Shaping a minibinder against FlgA

The surface this binder covers on FlgA, the flagellar basal body P-ring formation protein from Halomonas, is an exposed strand edge beside a patch of hydrophobic side chains.

The target sequence: MLLTAGLALTLAPMAVQADDQTLTQRVQQFLYEQTQALGEEVVIELRPSSPHLSVCIDPEPFLPNADQSPLGRVNVGVRCGENQRQVRYLQATVDVIGEYAVAAQDIPRGATINAAMLGQQQGNLGDLASRTITDPQEIIGKIARRPIRRGSTLQPHDIQAPLLIKRGQRVNVIAQGNAFQVSREGEAMDNGAEGERIRVRFGSRNILEARVVGDGLLMIDF

The starting binder, 63 residues long: QSPNDTIEFAPELRAKLRPVVEAGPEGLEERLVRVLAEFPTGEEIETIMTMAGDFAEDVARAV

Modelled complex:
């Protein structure tokens, strides 16, 4: 009794290592793919999974909420098993060192935000509040919905698209299909900000919805 | 009528619409719609008709 008893003791630790590594690597790859374009340095830490869990066969990671940020504290879903019937959840911390927009000056409510009003800071994007707007191009041209203090980041609720069309305004509407283009002046029936669909009247009874694309200019989406 | 009001057809479609216009004014709108139904979708035809001031006249001018 004999050297074989020592071999049985060495087999138990090996079962834990194989499952954890495959699942961990696939989740880390998934989170890296979601975040690598945001900055120069990505650090992903996974909370250790429980030992003795069965193998996650064909792990398919996903974010449980479509609007969930892949930055900071992240809860990652993983579909496992044949036909993806089993779901597990893993906790991760995702830190990305990158640049983000800040207000370079106080911005009063109602002001049109221009590039001179914005600056950039470098830091851990994972530390920013959820939904923080990091790209200044998404902010420039917008209207401040409320006062914005110098040094603060911007959230979607701090800004709004500019009003480009007023109700009653004469507007030009373009409809372009594969085989035709029609352009006609009409009367806006609604106020419209860039990207909004508003009603336009042509003559006395003809009404279409069109998307605001410029000052006094709309397009029909087919 | 605004100077920005225009309608323009692709050459292939224009060539199919022109003979219909040249055949005369009787039932012109219905005949033009029949040709257009072979090319654009229903939404595109309805949009053209809704935006036009006088559909048959506007098409006739464009071809």

A short binder strand pairs with the target's backbone around Gln181 and Ser183, while the binder's third helix lies across the target's Phe180, Val182, Leu208 and Phe222. All structures and outcomes here come from computation, with nothing measured at the bench. Each design is compared with the parent, the best design so far.

The first design is E44N+A52I. The binder's Glu44 rests against the target's Phe180 and Phe222, and the backbone of its Ala52 hydrogen-bonds to the target's Arg184. Predicted binding worsens. Asn44 reaches only Phe222, and Ile52 trades the hydrogen bond for contact with Val182. Either the shorter side chain or the bulkier one could be responsible.

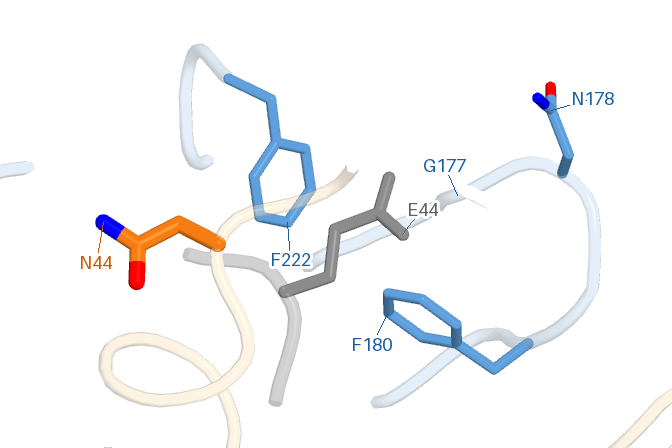
E44N near the target's Phe180 and Phe222, with the old side chain gray, the new one orange and target residues blue. Dashes in these pictures mark polar contacts in a single prediction; the text follows the consensus of the predictions, so the two can differ.

E44Y alone replaces the same glutamate beside the two phenylalanines. The model says the interface holds about level. Tyr44 touches both rings, and the binder's Asp58 gains a salt bridge to Arg184 as Ala52 loses its bond there. Position 44 apparently does not need a negative charge.

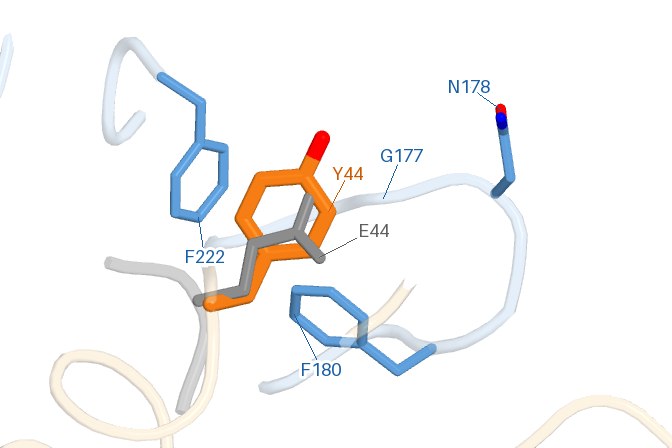
E44Y beside the target's Phe180 and Phe222.

E44H+T47H also changes the binder's Thr47, which lies against the target's Ile220 and Phe222. The resulting binder is expected to grip about as firmly as the parent. Both histidines keep the old contacts, and His47 also reaches Leu208, suggesting room for rings on this helix face but no clear reward.

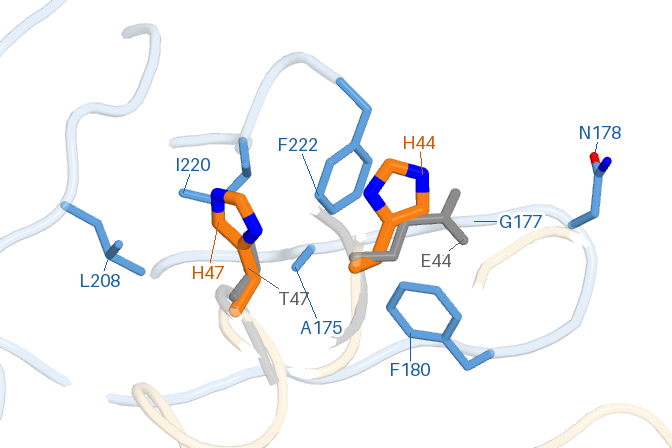
E44H+T47H among the target's Phe180, Leu208, Ile220 and Phe222.

L13S changes a leucine in the binder's first helix that leans on the target's Ala179. Computed binding weakens. Ser13 only grazes Ala179, and a small polar group probably cannot replace leucine's hydrophobic cover.

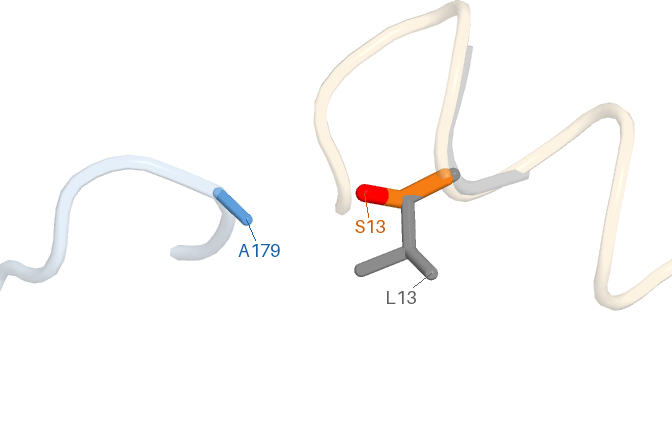
L13S next to the target's Ala179.

E43A removes a third-helix glutamate that just brushes the target's Phe222. The model says the interface is far weaker, and it can no longer place the binder reliably. So faint a contact does not explain so large a loss.

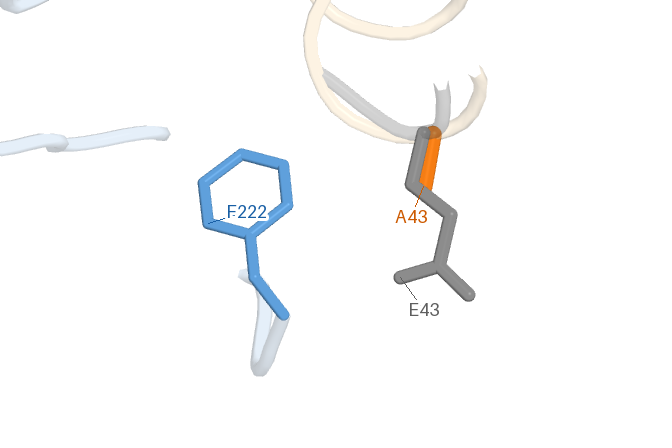
E43A near the target's Phe222.

In A10P+D58N, the binder's Ala10 touches the target's Ala179 and shares a backbone hydrogen bond with it, while Asp58 has no lasting target contact. This design is predicted to grip less firmly. Pro10 still touches Ala179, but the bond is gone, and Asn58 stays clear of the target. Proline has no backbone NH to donate, a plausible cause, though the two mutations are not separated.

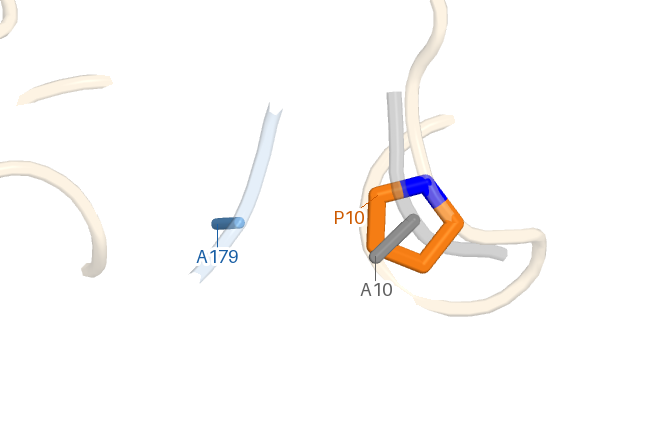
A10P beside the target's Ala179.

N4L+A52S alters two binder loop residues whose backbones hydrogen-bond to the target, Asn4 to Ser183 and Ala52 to Arg184. Predicted binding holds. Both bonds disappear, with Leu4 settling against Val182 and Ser52 skimming Arg184 and Asn206. New backbone bonds from the binder's Ser2, Asp5 and Thr6 may compensate.

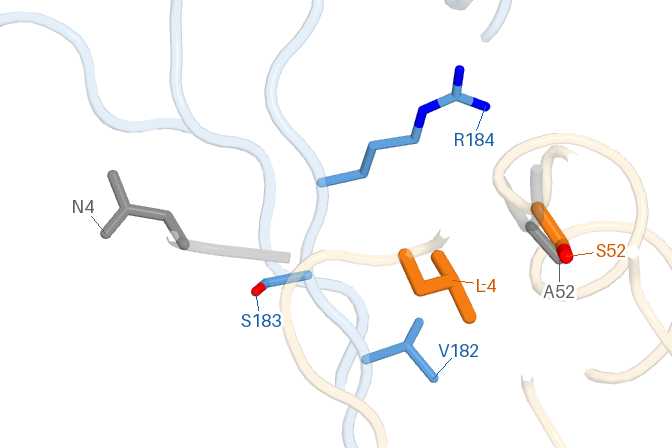
N4L+A52S near the target's Val182, Ser183 and Arg184, with the old binder overlaid on the new pose.

I48M swaps a binder isoleucine that sits against the target's Phe180 and Val182. The model leaves the interface about as strong as before. Met48 meets the same residues, so hydrophobic character seems to matter more here than exact shape.

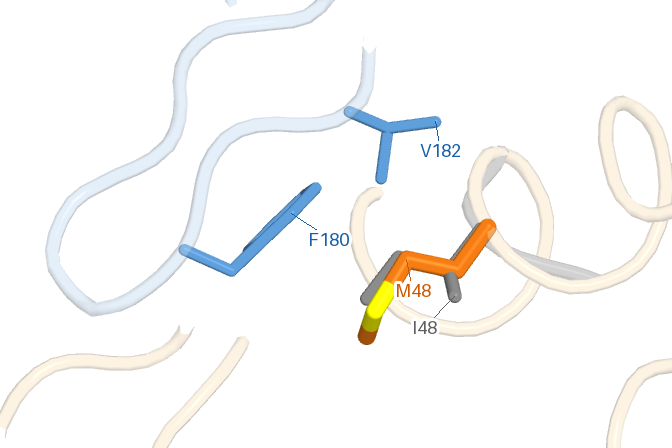
I48M against the target's Phe180 and Val182.

F9Y+E44I changes two binder residues that touch the target's Phe180, with Glu44 also touching Phe222. The predicted grip is far looser, and no dependable bound arrangement emerges. Burying the tyrosine hydroxyl or putting a branched side chain at 44 could be costly, but neither is tested alone.

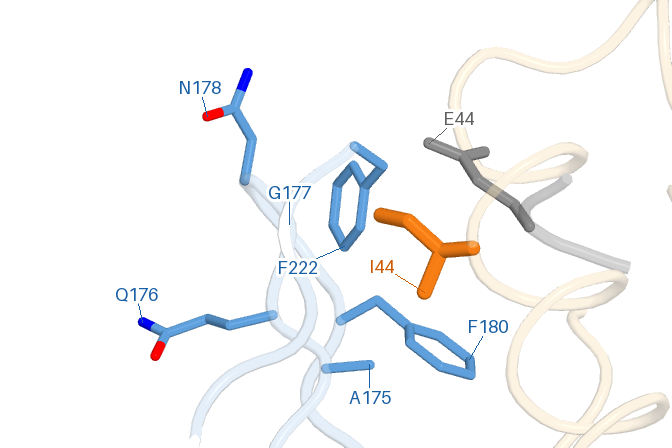
E44I near the target's Gly177, Phe180 and Phe222.

D5F+E44Q pairs another change at Glu44 with one at the binder's Asp5, which forms a salt bridge with the target's Arg184 and a hydrogen bond to the backbone of Glu185. Predicted binding improves, and this design becomes the parent. Phe5 gives up those polar links to lie against Val182 and Arg184, while Gln44 keeps both phenylalanine contacts. Covering hydrophobic surface may be worth more than the salt bridge, and a neutral amide may suit the rings, but the credit belongs to the pair.

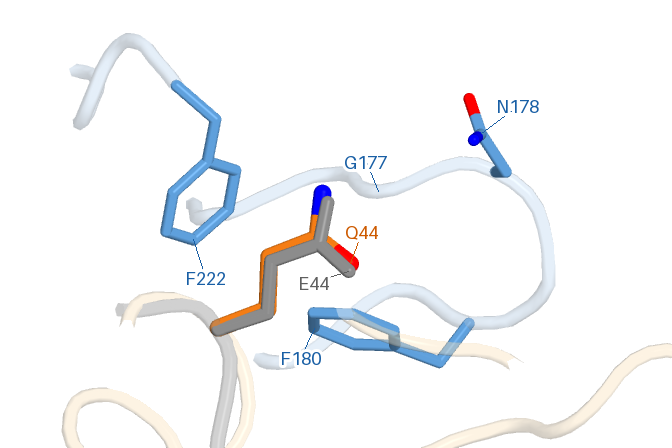
E44Q beside the target's Phe180 and Phe222.

L13V+F39I shrinks two binder residues near the target's Ala179, which Phe39 touches and Leu13 now only brushes. The model says the interface weakens. Val13 remains marginal, Ile39 loses the contact, and Glu43 slips off Phe222. As with L13S, smaller side chains may support this corner less well.

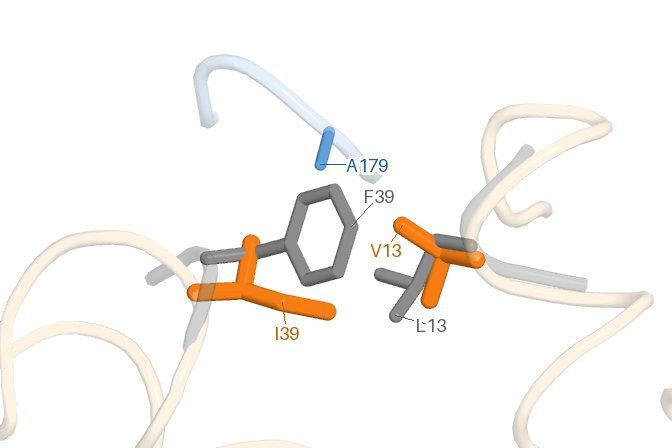
L13V+F39I around the target's Ala179.

L36M+A52F changes the binder's Leu36, which makes no steady contact with the target, and Ala52, now just within reach of Arg184 and Asn206. This binder is expected to grip far less firmly. Met36 stays off the interface, while Phe52 moves onto Val182 and Phe5 loses its contact there. Crowding at 52 would fit the earlier isoleucine and serine designs, although each carries a second mutation.

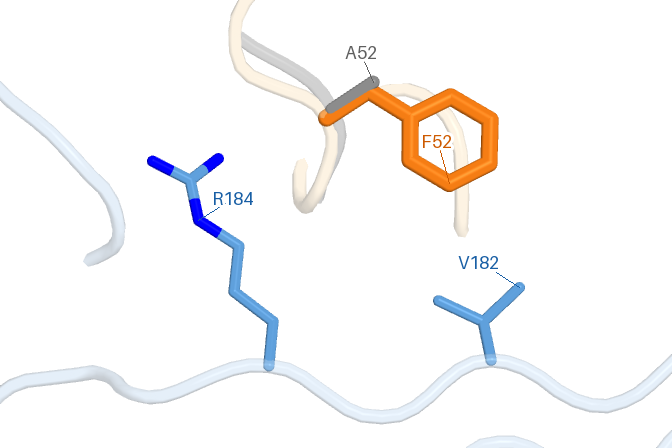
A52F near the target's Val182 and Arg184.

M51F replaces a binder methionine nestled among the target's Val173, Val182, Phe202 and Leu208, with its backbone bonded to Arg184. Computed binding worsens. Phe51 keeps these contacts and adds Ala175 and Ile220, but Thr47 loses Ile220 and Thr50 loses its hydrogen bond to Asn206. The rigid ring probably displaces its neighbors where flexible methionine fits.

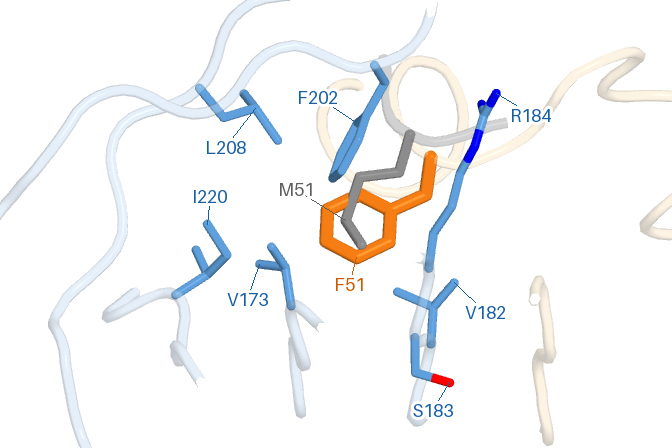
M51F among the target's Val173, Val182, Phe202, Leu208 and Ile220.

P40L changes a binder loop proline that touches the target's Phe180. The model says the interface strengthens, making this the new parent. Leu40 keeps that contact, though Phe39 leaves Ala179. Leucine may cover the aromatic ring better or let the loop relax.

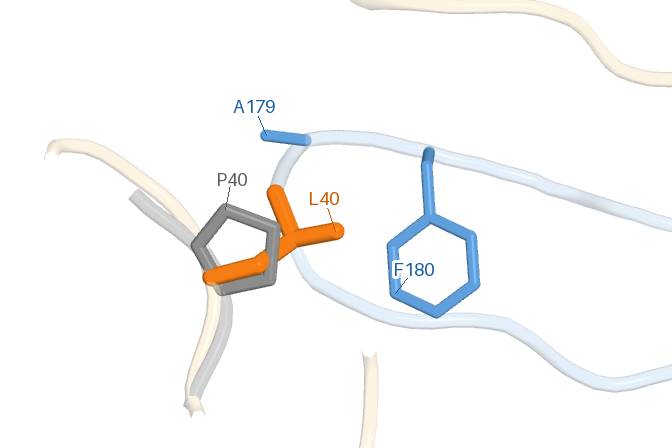
P40L beside the target's Ala179 and Phe180.

L40R puts a charge in place of that leucine against Phe180. The predicted grip loosens. Arg40 finds no stable partner on the target, which supports the idea that this position wants a nonpolar side chain.

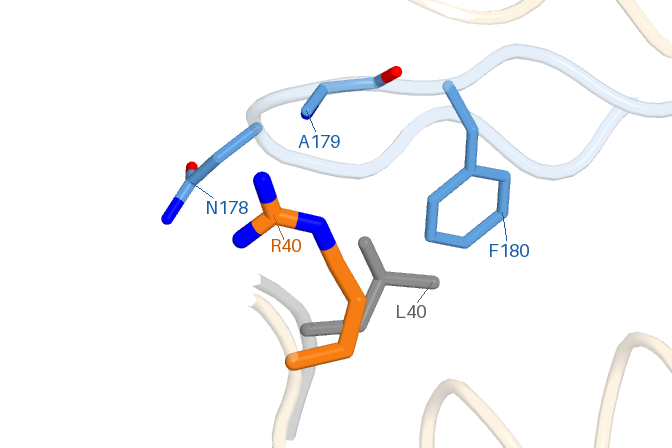
L40R near the target's Asn178, Ala179 and Phe180.

E8Y changes a binder strand residue paired through its backbone with the target's Gln181. Predicted binding is about unchanged. Tyr8 preserves the pairing, though Thr6 drops a hydrogen bond to Ser183. A main-chain contact presumably cares little about the side chain.

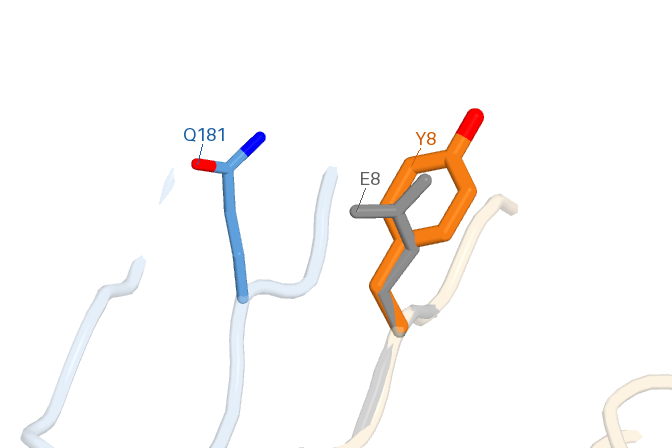
E8Y alongside the target's Gln181.

I48V trims the binder's Ile48, which in this parent touches the target's Phe180. The model says the interface stays about as strong. Val48 still reaches Phe180, while Phe9 loses that ring and Phe39 regains Ala179. As with methionine, a different hydrophobic shape seems acceptable.

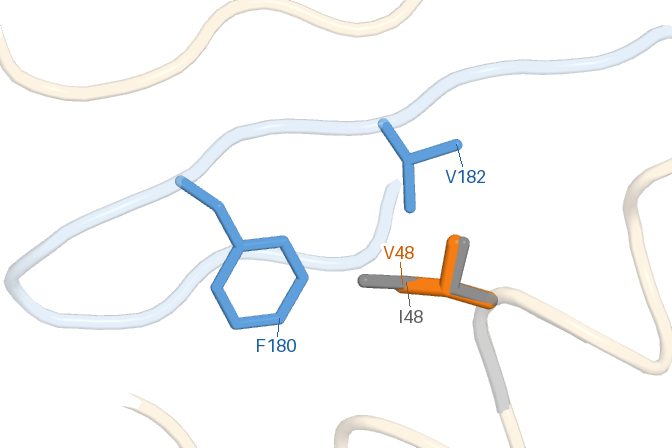
I48V near the target's Phe180 and Val182.

The best design carries D5F+P40L+E44Q. It is predicted to bind far better than the start, with a confidently modelled interface.

Its sequence: QSPNFTIEFAPELRAKLRPVVEAGPEGLEERLVRVLAEFLTGEQIETIMTMAGDFAEDVARAV

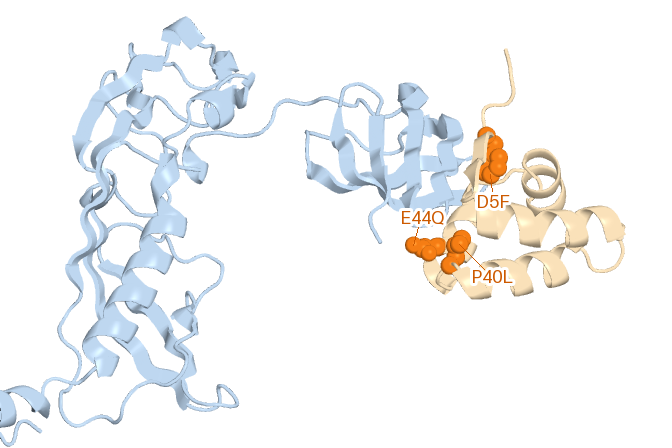
The final complex, with the target pale blue, the binder pale orange and side chains that differ from the start as orange spheres.

Against this target, the predictions favor a binder that pairs with the strand edge and covers the hydrophobic patch beside it. Binder positions 6, 8 and 10 make backbone bonds to the target's Ser183, Gln181 and Ala179, so the side chain at 8 can vary, while proline at 10 is best avoided. The target's Phe180 is favorably surrounded by the binder's Phe9, Leu40 and an aliphatic residue at 48. Its Val182 is covered by the binder's Ile7 and Phe5, the latter favored together with Gln44, although tyrosine or histidine also seems tolerable at 44.

On the third helix, the predictions favor flexible Met51 in the target's Val173, Phe202 and Leu208 pocket, with Thr47 against Ile220 and Thr50 bonded to Asn206. Glu43 is worth keeping even though its contacts do not show why. The model disfavors phenylalanine at 51, arginine at 40 and serine at 13. Evidence from paired mutations also cautions against bulk at 52, shrinking 13 and 39 together, and combining Tyr9 with Ile44.